# Fitting a nanobody to a helical face of topoisomerase II

This site on topoisomerase II from Vibrionaceae poses a problem of mixed chemistry. Its helices display leucines and isoleucines among acids, serines and histidines, so a binder must cover greasy surface without stranding the polar groups beside it.

Target sequence: MPTVIPFPKENAQRTEDTCALTELIKEELMHLSSNEYMINCILERMKPFIASIDYDLSFDVELNDKNEEAMMELIPAVQKLQTRFDGIISDLISERILHEIHLFHIERATKM

Starting nanobody: QVQLVESGGRLVQTGGSLRLSCAASGDTDSILFVGWFRQAPGKEREFVAAIQWNSPNTYYADSVAGRFTISRDNAKNTVALQMNSLKPEDTAIYYCAAKLRNSPRLPFDYWGQGTQVTVSS

Computed backbone of the complex, before any changes:
């Protein structure tokens, strides 16, 4: 089944150590190509882009006796919105990856 | 949902040419871009070329740039890969892949079954 891009997590991962979205993109690039130099170049160029879209859009909902019925009715709608947003983000990431592959090719051609 | 069917793979001599075709069916109105990938025995799949469905933008791997040309015919829902100056290193199973608008997969959602290209010395 297709892999869904995970929803971006809390900004605590904006240090050098880890970004789940960066690792997902790297894994997908490794399925596309064995050219490790190209992959690293693309990931480096995509850092500002990834940072700009790596937001946590999750909602914490605390269920209790007073709101449980209303929240249970809203959950499917919230999930549909999250899924649509993930799709939009996936489209942007995918198109950016193709453009970065193109730019990598252009840079190699112009340097020679 | 789309279905992709590749055709045109065969045995050719070094220096020869070959044209691959990918026919798309199903929800073709949602296609964002279509690409070609290849996988040689014992190697990982690698990107070859891609084309946007509604613009002239094309993308090529370094190894094929200048030798391969990707094109599309939206009326027939097909994408072609013209391969010239073929080398033994181009020997692989070639896969067509598509990305649909607003889907969660990166960067391609749907894959064909592949067509074998063999380039002999």
């Amino acid at each position: 089944m297709p892999t869904v891009i995970p929803f971006p997590k809390e900004n605590a991962q904006r240090t050098e150590d880890t970004c789940a979205l960066t690792e997902l993109i790297k894994e997908e690039l490794m399925h596309l190509s064995s050219n490790e130099y190209m992959i690293n170049c693309i990931l480096e160029r995509m850092k500002p882009f990834i940072a700009s879209i790596d937001y946590d859009l999750s909602f914490d909902v605390e269920l209790n006796d007073k709101n449980e019925e209303a929240m249970m009715e809203l959950i499917p709608a919230v999930q549909k919105l999250q899924t649509r947003f993930d799709g939009i983000i996936s489209d942007l990431i995918s198109e950016r990856i193709l453009h970065e592959i193109h730019l990598f090719h252009i840079e190699r051609a112009t340097k020679m | 949902q789309v279905q992709l069917v590749e055709s045109g793979g065969r045995l050719v001599q070094t220096g020869g040419s070959l044209r691959l075709s990918c026919a798309a069916s199903g929800d073709t109105d949602s296609i964002l871009f279509v690409g070609w990938f290849r996988q040689a025995p014992g190697k990982e799949r690698e990107f070859v070329a891609a084309i946007q469905w509604n613009s002239p933008n094309t993308y090529y791997a370094d190894s094929v740039a200048g030798r391969f040309t990707i094109s599309r015919d939206n009326a027939k829902n097909t994408v072609a890969l013209q391969m010239n100056s073929l080398k033994p290193e181009d020997t692989a199973i070639y896969y067509c892949a598509a990305k649909l608008r607003n889907s969660p997969r990166l960067p391609f959602d749907y894959w064909g079954q592949g067509t074998q290209v063999t380039v002999s010395s």

Nothing here has been tested at the bench: all structures and binding effects are model predictions. Residues are numbered sequentially along each chain, without an antibody numbering scheme. Mutations are always in the nanobody, and each mutant is compared with the parent sequence, the best design up to that point.

## L106A

What happens when this CDR3 leucine shrinks to alanine?

Prediction: The mutant comes out behind. Nanobody L106 rests against target L24, E28, S90 and I93. With alanine, the model cannot place the binder reliably, suggesting that the lost hydrocarbon helps anchor the loop.

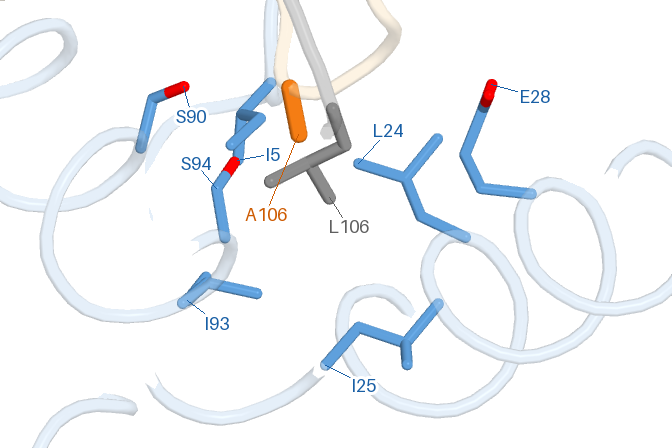
L106A overlaid on the parent pose near target L24, E28 and I93, with the old side chain gray, the new one orange and target residues blue. Only one of the repeated predictions is pictured each time, with dashes for its possible hydrogen bonds; the text follows the consensus of the predictions, so the two can differ.

## K99T/R101D

Can CDR3 trade two basic residues for threonine and aspartate?

Prediction: Binding is impaired, and no dependable pose emerges. Nanobody K99 normally hydrogen-bonds to target S90 and forms a salt bridge with target D91, an acid that nanobody R101 only grazes. Removing positive charge and adding negative charge here may both hurt.

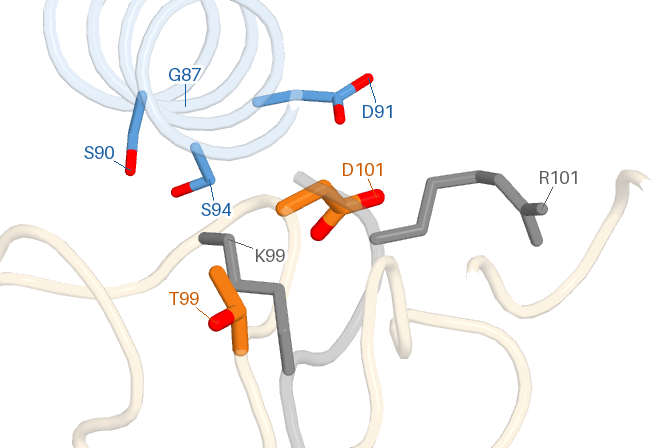
K99T/R101D beside target S90, D91 and S94.

## K99I/R105I

How do two isoleucines fare in CDR3?

Prediction: They come out behind, leaving the docking uncertain. Isoleucine cannot reproduce the polar contacts of nanobody K99. Nanobody R105 bonds to target S90 through its backbone, so the cost of replacing its side chain is less clear.

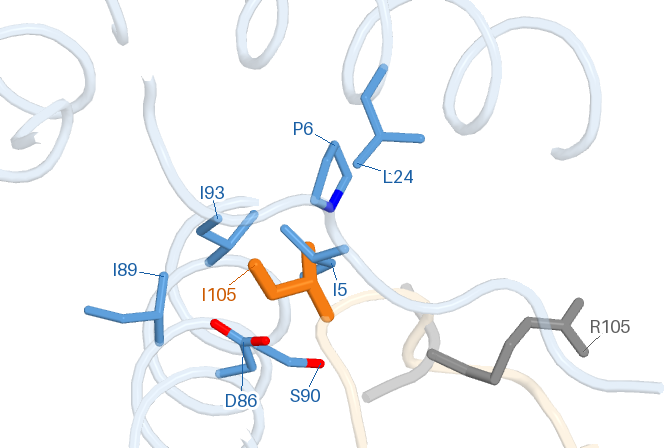
R105I overlaid on the parent pose near target D86, I89 and S90.

## T58D

Does an acid at this CDR2 position matter?

Prediction: Binding is essentially unchanged. Threonine and aspartate both just brush target H102, probably too lightly for charge to count.

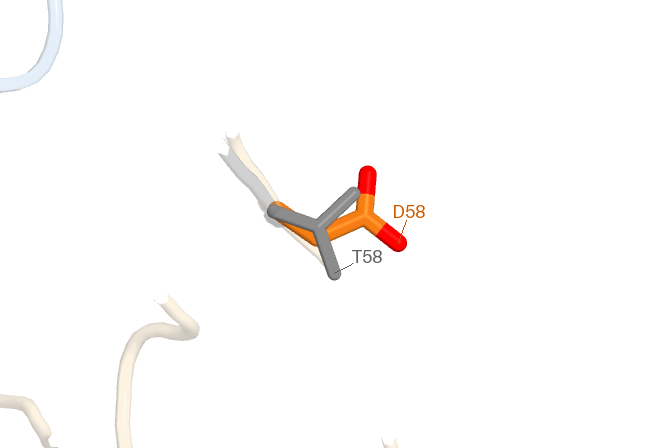
T58D, with no target residue near enough to be drawn.

## P104Q/F108D

What if two nonpolar CDR3 residues turn polar?

Prediction: The pair impairs binding, and the model settles on no clear pose. Nanobody P104 makes a backbone hydrogen bond to target S90, while nanobody F108 has no lasting target contact. Either might support the loop's shape.

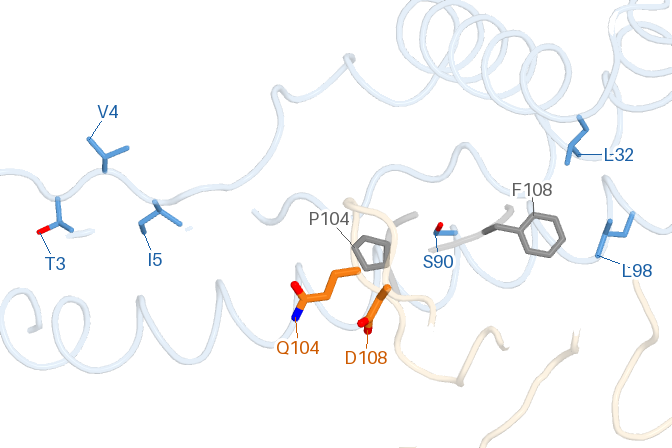
P104Q/F108D with target residues including I5, L32 and S90.

## Y59F

Does this CDR2 tyrosine need its hydroxyl?

Prediction: The mutant draws level with the parent sequence. Phenylalanine loses the hydrogen bond to target H99 but still lies against target L98, H99 and H102. The ring appears to matter more than that bond.

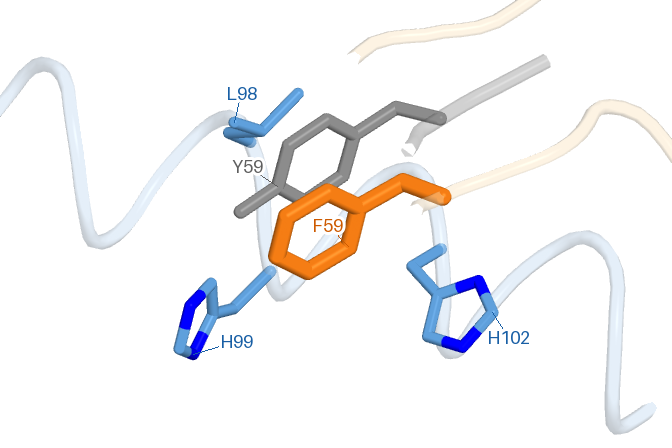
Y59F against target L98, H99 and H102.

## A50Y/K99N

What about a larger residue in CDR2 and a neutral one in CDR3?

Prediction: This mutant falls behind, with no trustworthy pose. Nanobody A50 sits against target L98, where tyrosine may be too bulky. Asparagine also lacks the reach and charge that lysine offers target D91, so either mutation could be responsible.

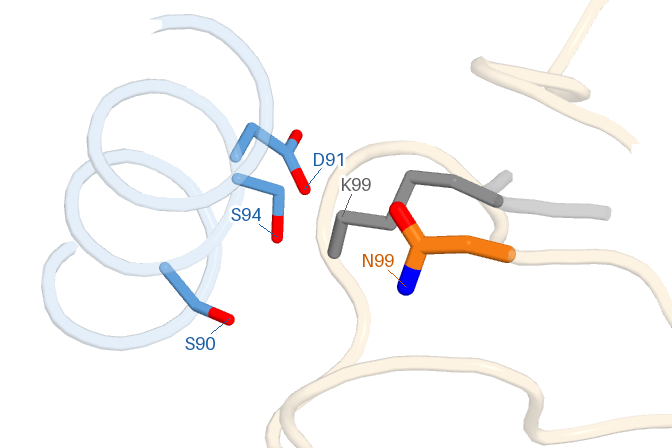
K99N near target S90, D91 and S94.

## S103R/P104L

Is there room for larger side chains in mid-CDR3?

Prediction: Binding is impaired, and the binder's placement becomes unclear. Both original residues hydrogen-bond to target S90 through their backbones. Extra bulk or the loss of proline's rigidity could disturb that close approach.

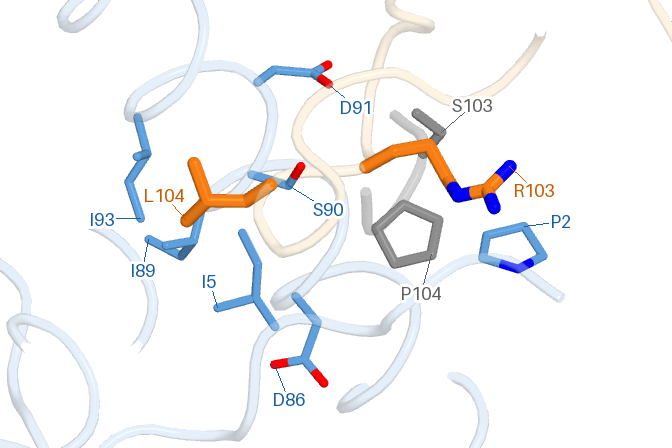
S103R/P104L overlaid on the parent pose near target D86, I89 and S90.

## P107G

How does CDR3 respond when a rigid proline becomes glycine?

Prediction: The mutant comes out ahead. Proline lies against target L32 and S94, whereas glycine merely skims target E28. Nanobody L106 now also reaches target I25, although nanobody F47 loses touch with target I101 and the K99 salt bridge disappears. A freer backbone may seat the leucine better, but the contacts alone do not explain the gain. P107G joins the parent sequence.

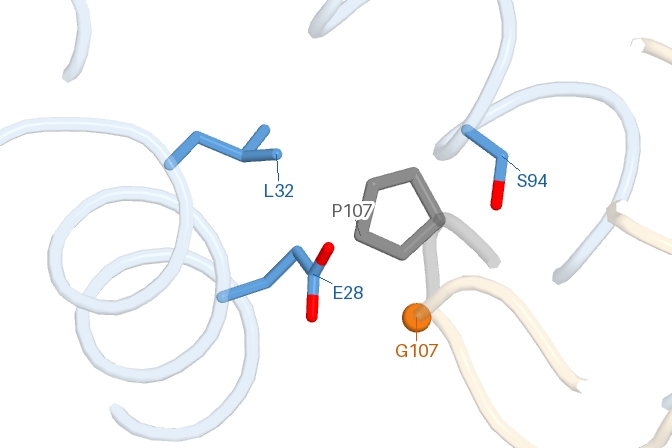
P107G near target E28, L32 and S94.

## Q52K/N102G

What do a lysine in CDR2 and another glycine in CDR3 bring?

Prediction: Binding improves by a wide margin. Nanobody K52 replaces glutamine's hydrogen bond to target E95 with a salt bridge, and nanobody Y59 gains a hydrogen bond to the same acid. Glycine keeps the backbone bond to target D91. Charge pairing is a plausible explanation, though glycine's flexibility may contribute. Both mutations are carried forward.

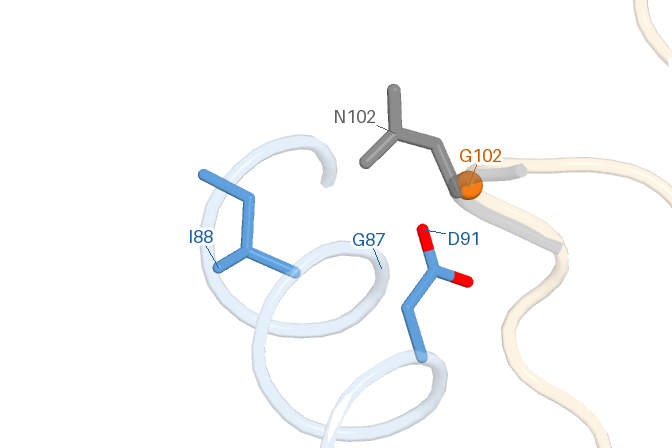
N102G beside target G87, I88 and D91.

## F33Y/A50G

What follows from adding a hydroxyl in CDR1 and removing a methyl in CDR2?

Prediction: The mutant lands far behind. Nanobody Y33 keeps phenylalanine's contacts with target E95 and L98 and adds a hydrogen bond to the E95 backbone. However, nanobody K52 no longer nestles against that glutamate, and nanobody Y59 loses its bond to it. Glycine gives up only a faint contact with target L98. The hydroxyl may be unsettling its neighbors.

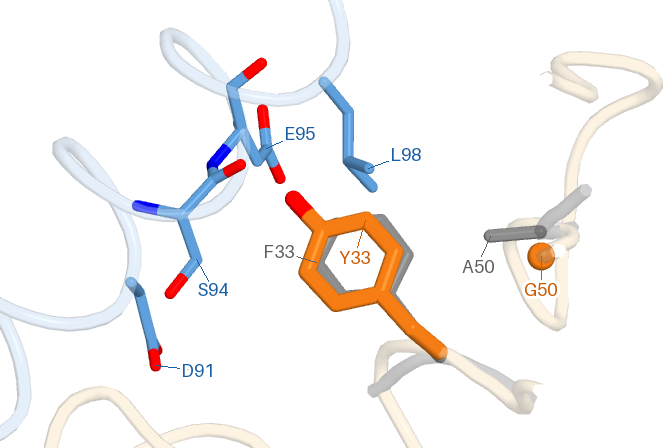
F33Y/A50G near target S94, E95 and L98.

## L106T/G107T

Do adjacent threonines suit CDR3?

Prediction: They impair binding severely. Both hydrogen-bond to target E28, nanobody T107 through its backbone, but T106 gives up leucine's contacts with target L24 and I25. Farther away, nanobody contacts with target H102 and H105 are lost. The new polar bonds seem a poor exchange for hydrophobic coverage.

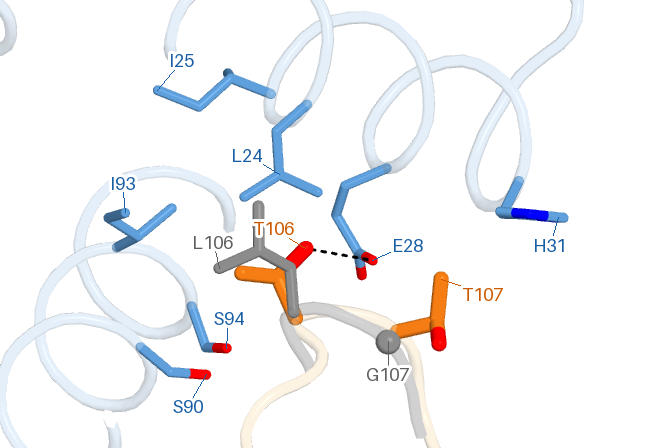
L106T/G107T among target L24, I25, E28 and H31.

## R101D/L106I

How does CDR3 take a charge reversal together with a leucine isomer?

Prediction: The combination comes out behind. Nanobody D101 puts negative charge near target D91, and isoleucine, which branches closer to the backbone, misses target L24 and I25. Repulsion and poorer fit may each contribute, even though nanobody K99 recovers its salt bridge.

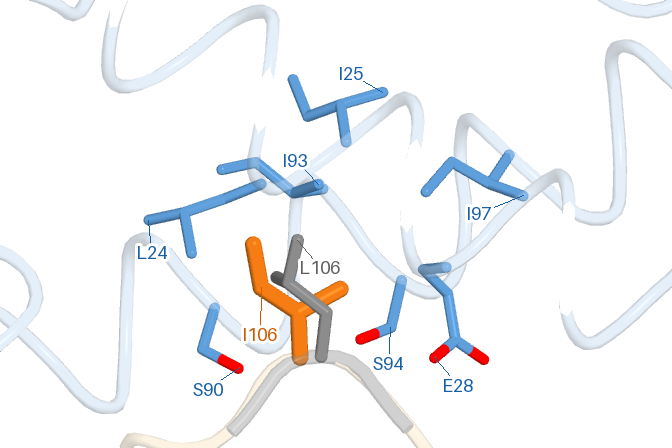
L106I near target L24, I25, E28 and I93.

## F33Y/L106I

Can two conservative swaps, in CDR1 and CDR3, work together?

Prediction: Binding is strongly impaired. Nanobody Y33 bonds to the backbone of target S94, while K99 loses contact with that serine but regains its salt bridge. Nanobody I106 reaches target L24 but not I25. Both mutants carrying F33Y fare badly, which casts suspicion on the hydroxyl without isolating it.

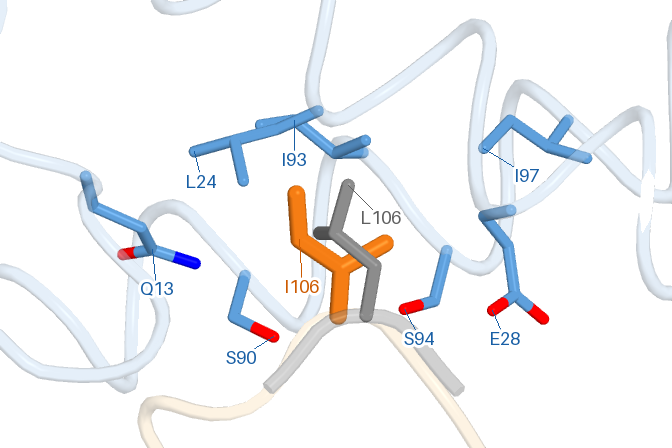
L106I with target L24, E28, I93 and I97.

## A50G/K99R

What happens with glycine in CDR2 and arginine in CDR3?

Prediction: This pair comes out ahead. Where lysine only leans on target S94, arginine spans target S90, D91 and S94, forming a salt bridge to the acid and a hydrogen bond to S94. Its broad guanidinium group plausibly suits this polar patch, while nanobody G50 makes no stable contact.

Nanobody Y60 gains contact with target H102 and G107 bonds to target S94 through its backbone, as S103, R105 and L106 lose backbone bonds. Both mutations enter the parent sequence, their separate effects unknown.

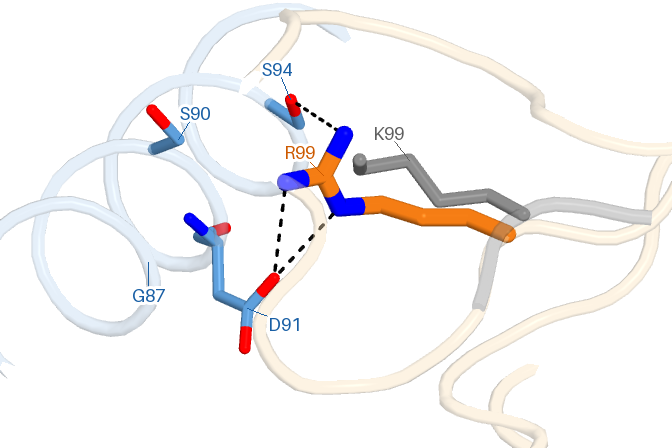
K99R beside target S90, D91 and S94.

## L32S/R99H

Can serine in CDR1 and histidine in CDR3 do the job?

Prediction: The mutant drops far behind and has no reliable pose. Nanobody L32 and R99 both press against target D91. Serine offers less surface, and histidine is shorter than arginine and mostly neutral, so the pair probably leaves that acid poorly partnered.

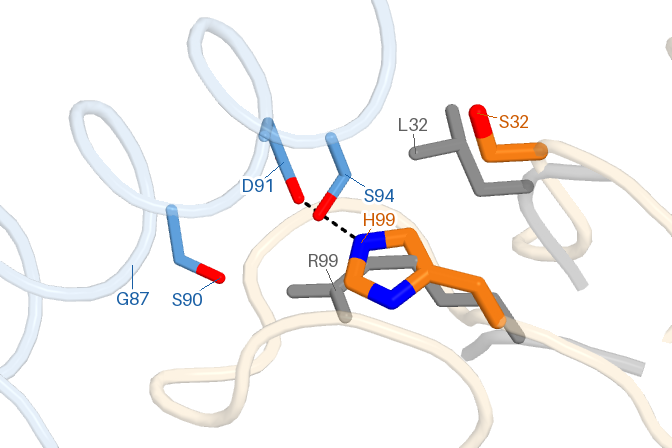
L32S/R99H near target S90, D91 and S94.

## L100F/L106K

What if two CDR3 leucines become phenylalanine and lysine?

Prediction: Binding is heavily impaired, and the docking is unresolved. Nanobody L100 hardly meets the target, whereas L106 covers target L24, I25 and I93. Charge on that greasy patch is a likely cost despite nearby target E28, though phenylalanine may share the blame.

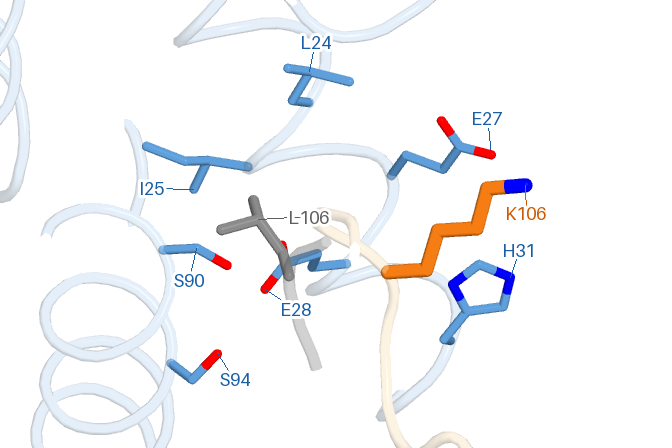
L106K near target L24, I25, E27 and E28.

## What this target wants

The best design carries A50G/Q52K/K99R/N102G/P107G. It comes out far ahead of the start in the prediction, with moderate confidence in its modelled interface.

Final nanobody: QVQLVESGGRLVQTGGSLRLSCAASGDTDSILFVGWFRQAPGKEREFVAGIKWNSPNTYYADSVAGRFTISRDNAKNTVALQMNSLKPEDTAIYYCAARLRGSPRLGFDYWGQGTQVTVSS

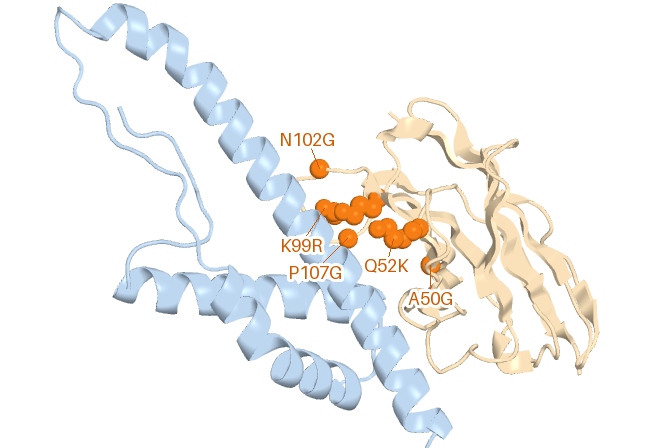
The final complex, with the target pale blue, the nanobody pale orange and mutated side chains as orange spheres.

The predictions favor leucine at nanobody position 106, covering target L24, I25 and I93. They also favor long, positive side chains facing the acids: nanobody R99 at target D91 and K52 at target E95, although each arrives with a second mutation. Glycine is preferred to proline at nanobody 107 and accepted at 50 and 102.

Nanobody F33 and an aromatic ring at 59 cover target L98. The framework completes the modelled interface, with nanobody F37 and F47 against target L32, and nanobody D62 paired with target H105 and R108, though these positions are never varied.

The predictions argue against replacing nanobody L106 or putting shorter, neutral residues at 99. On the evidence of paired mutations, they also discourage an acid at nanobody 101, tyrosine at 33 and replacement of P104. An added hydrogen bond or salt bridge does not by itself signal better predicted binding, especially when hydrophobic contact is lost with it.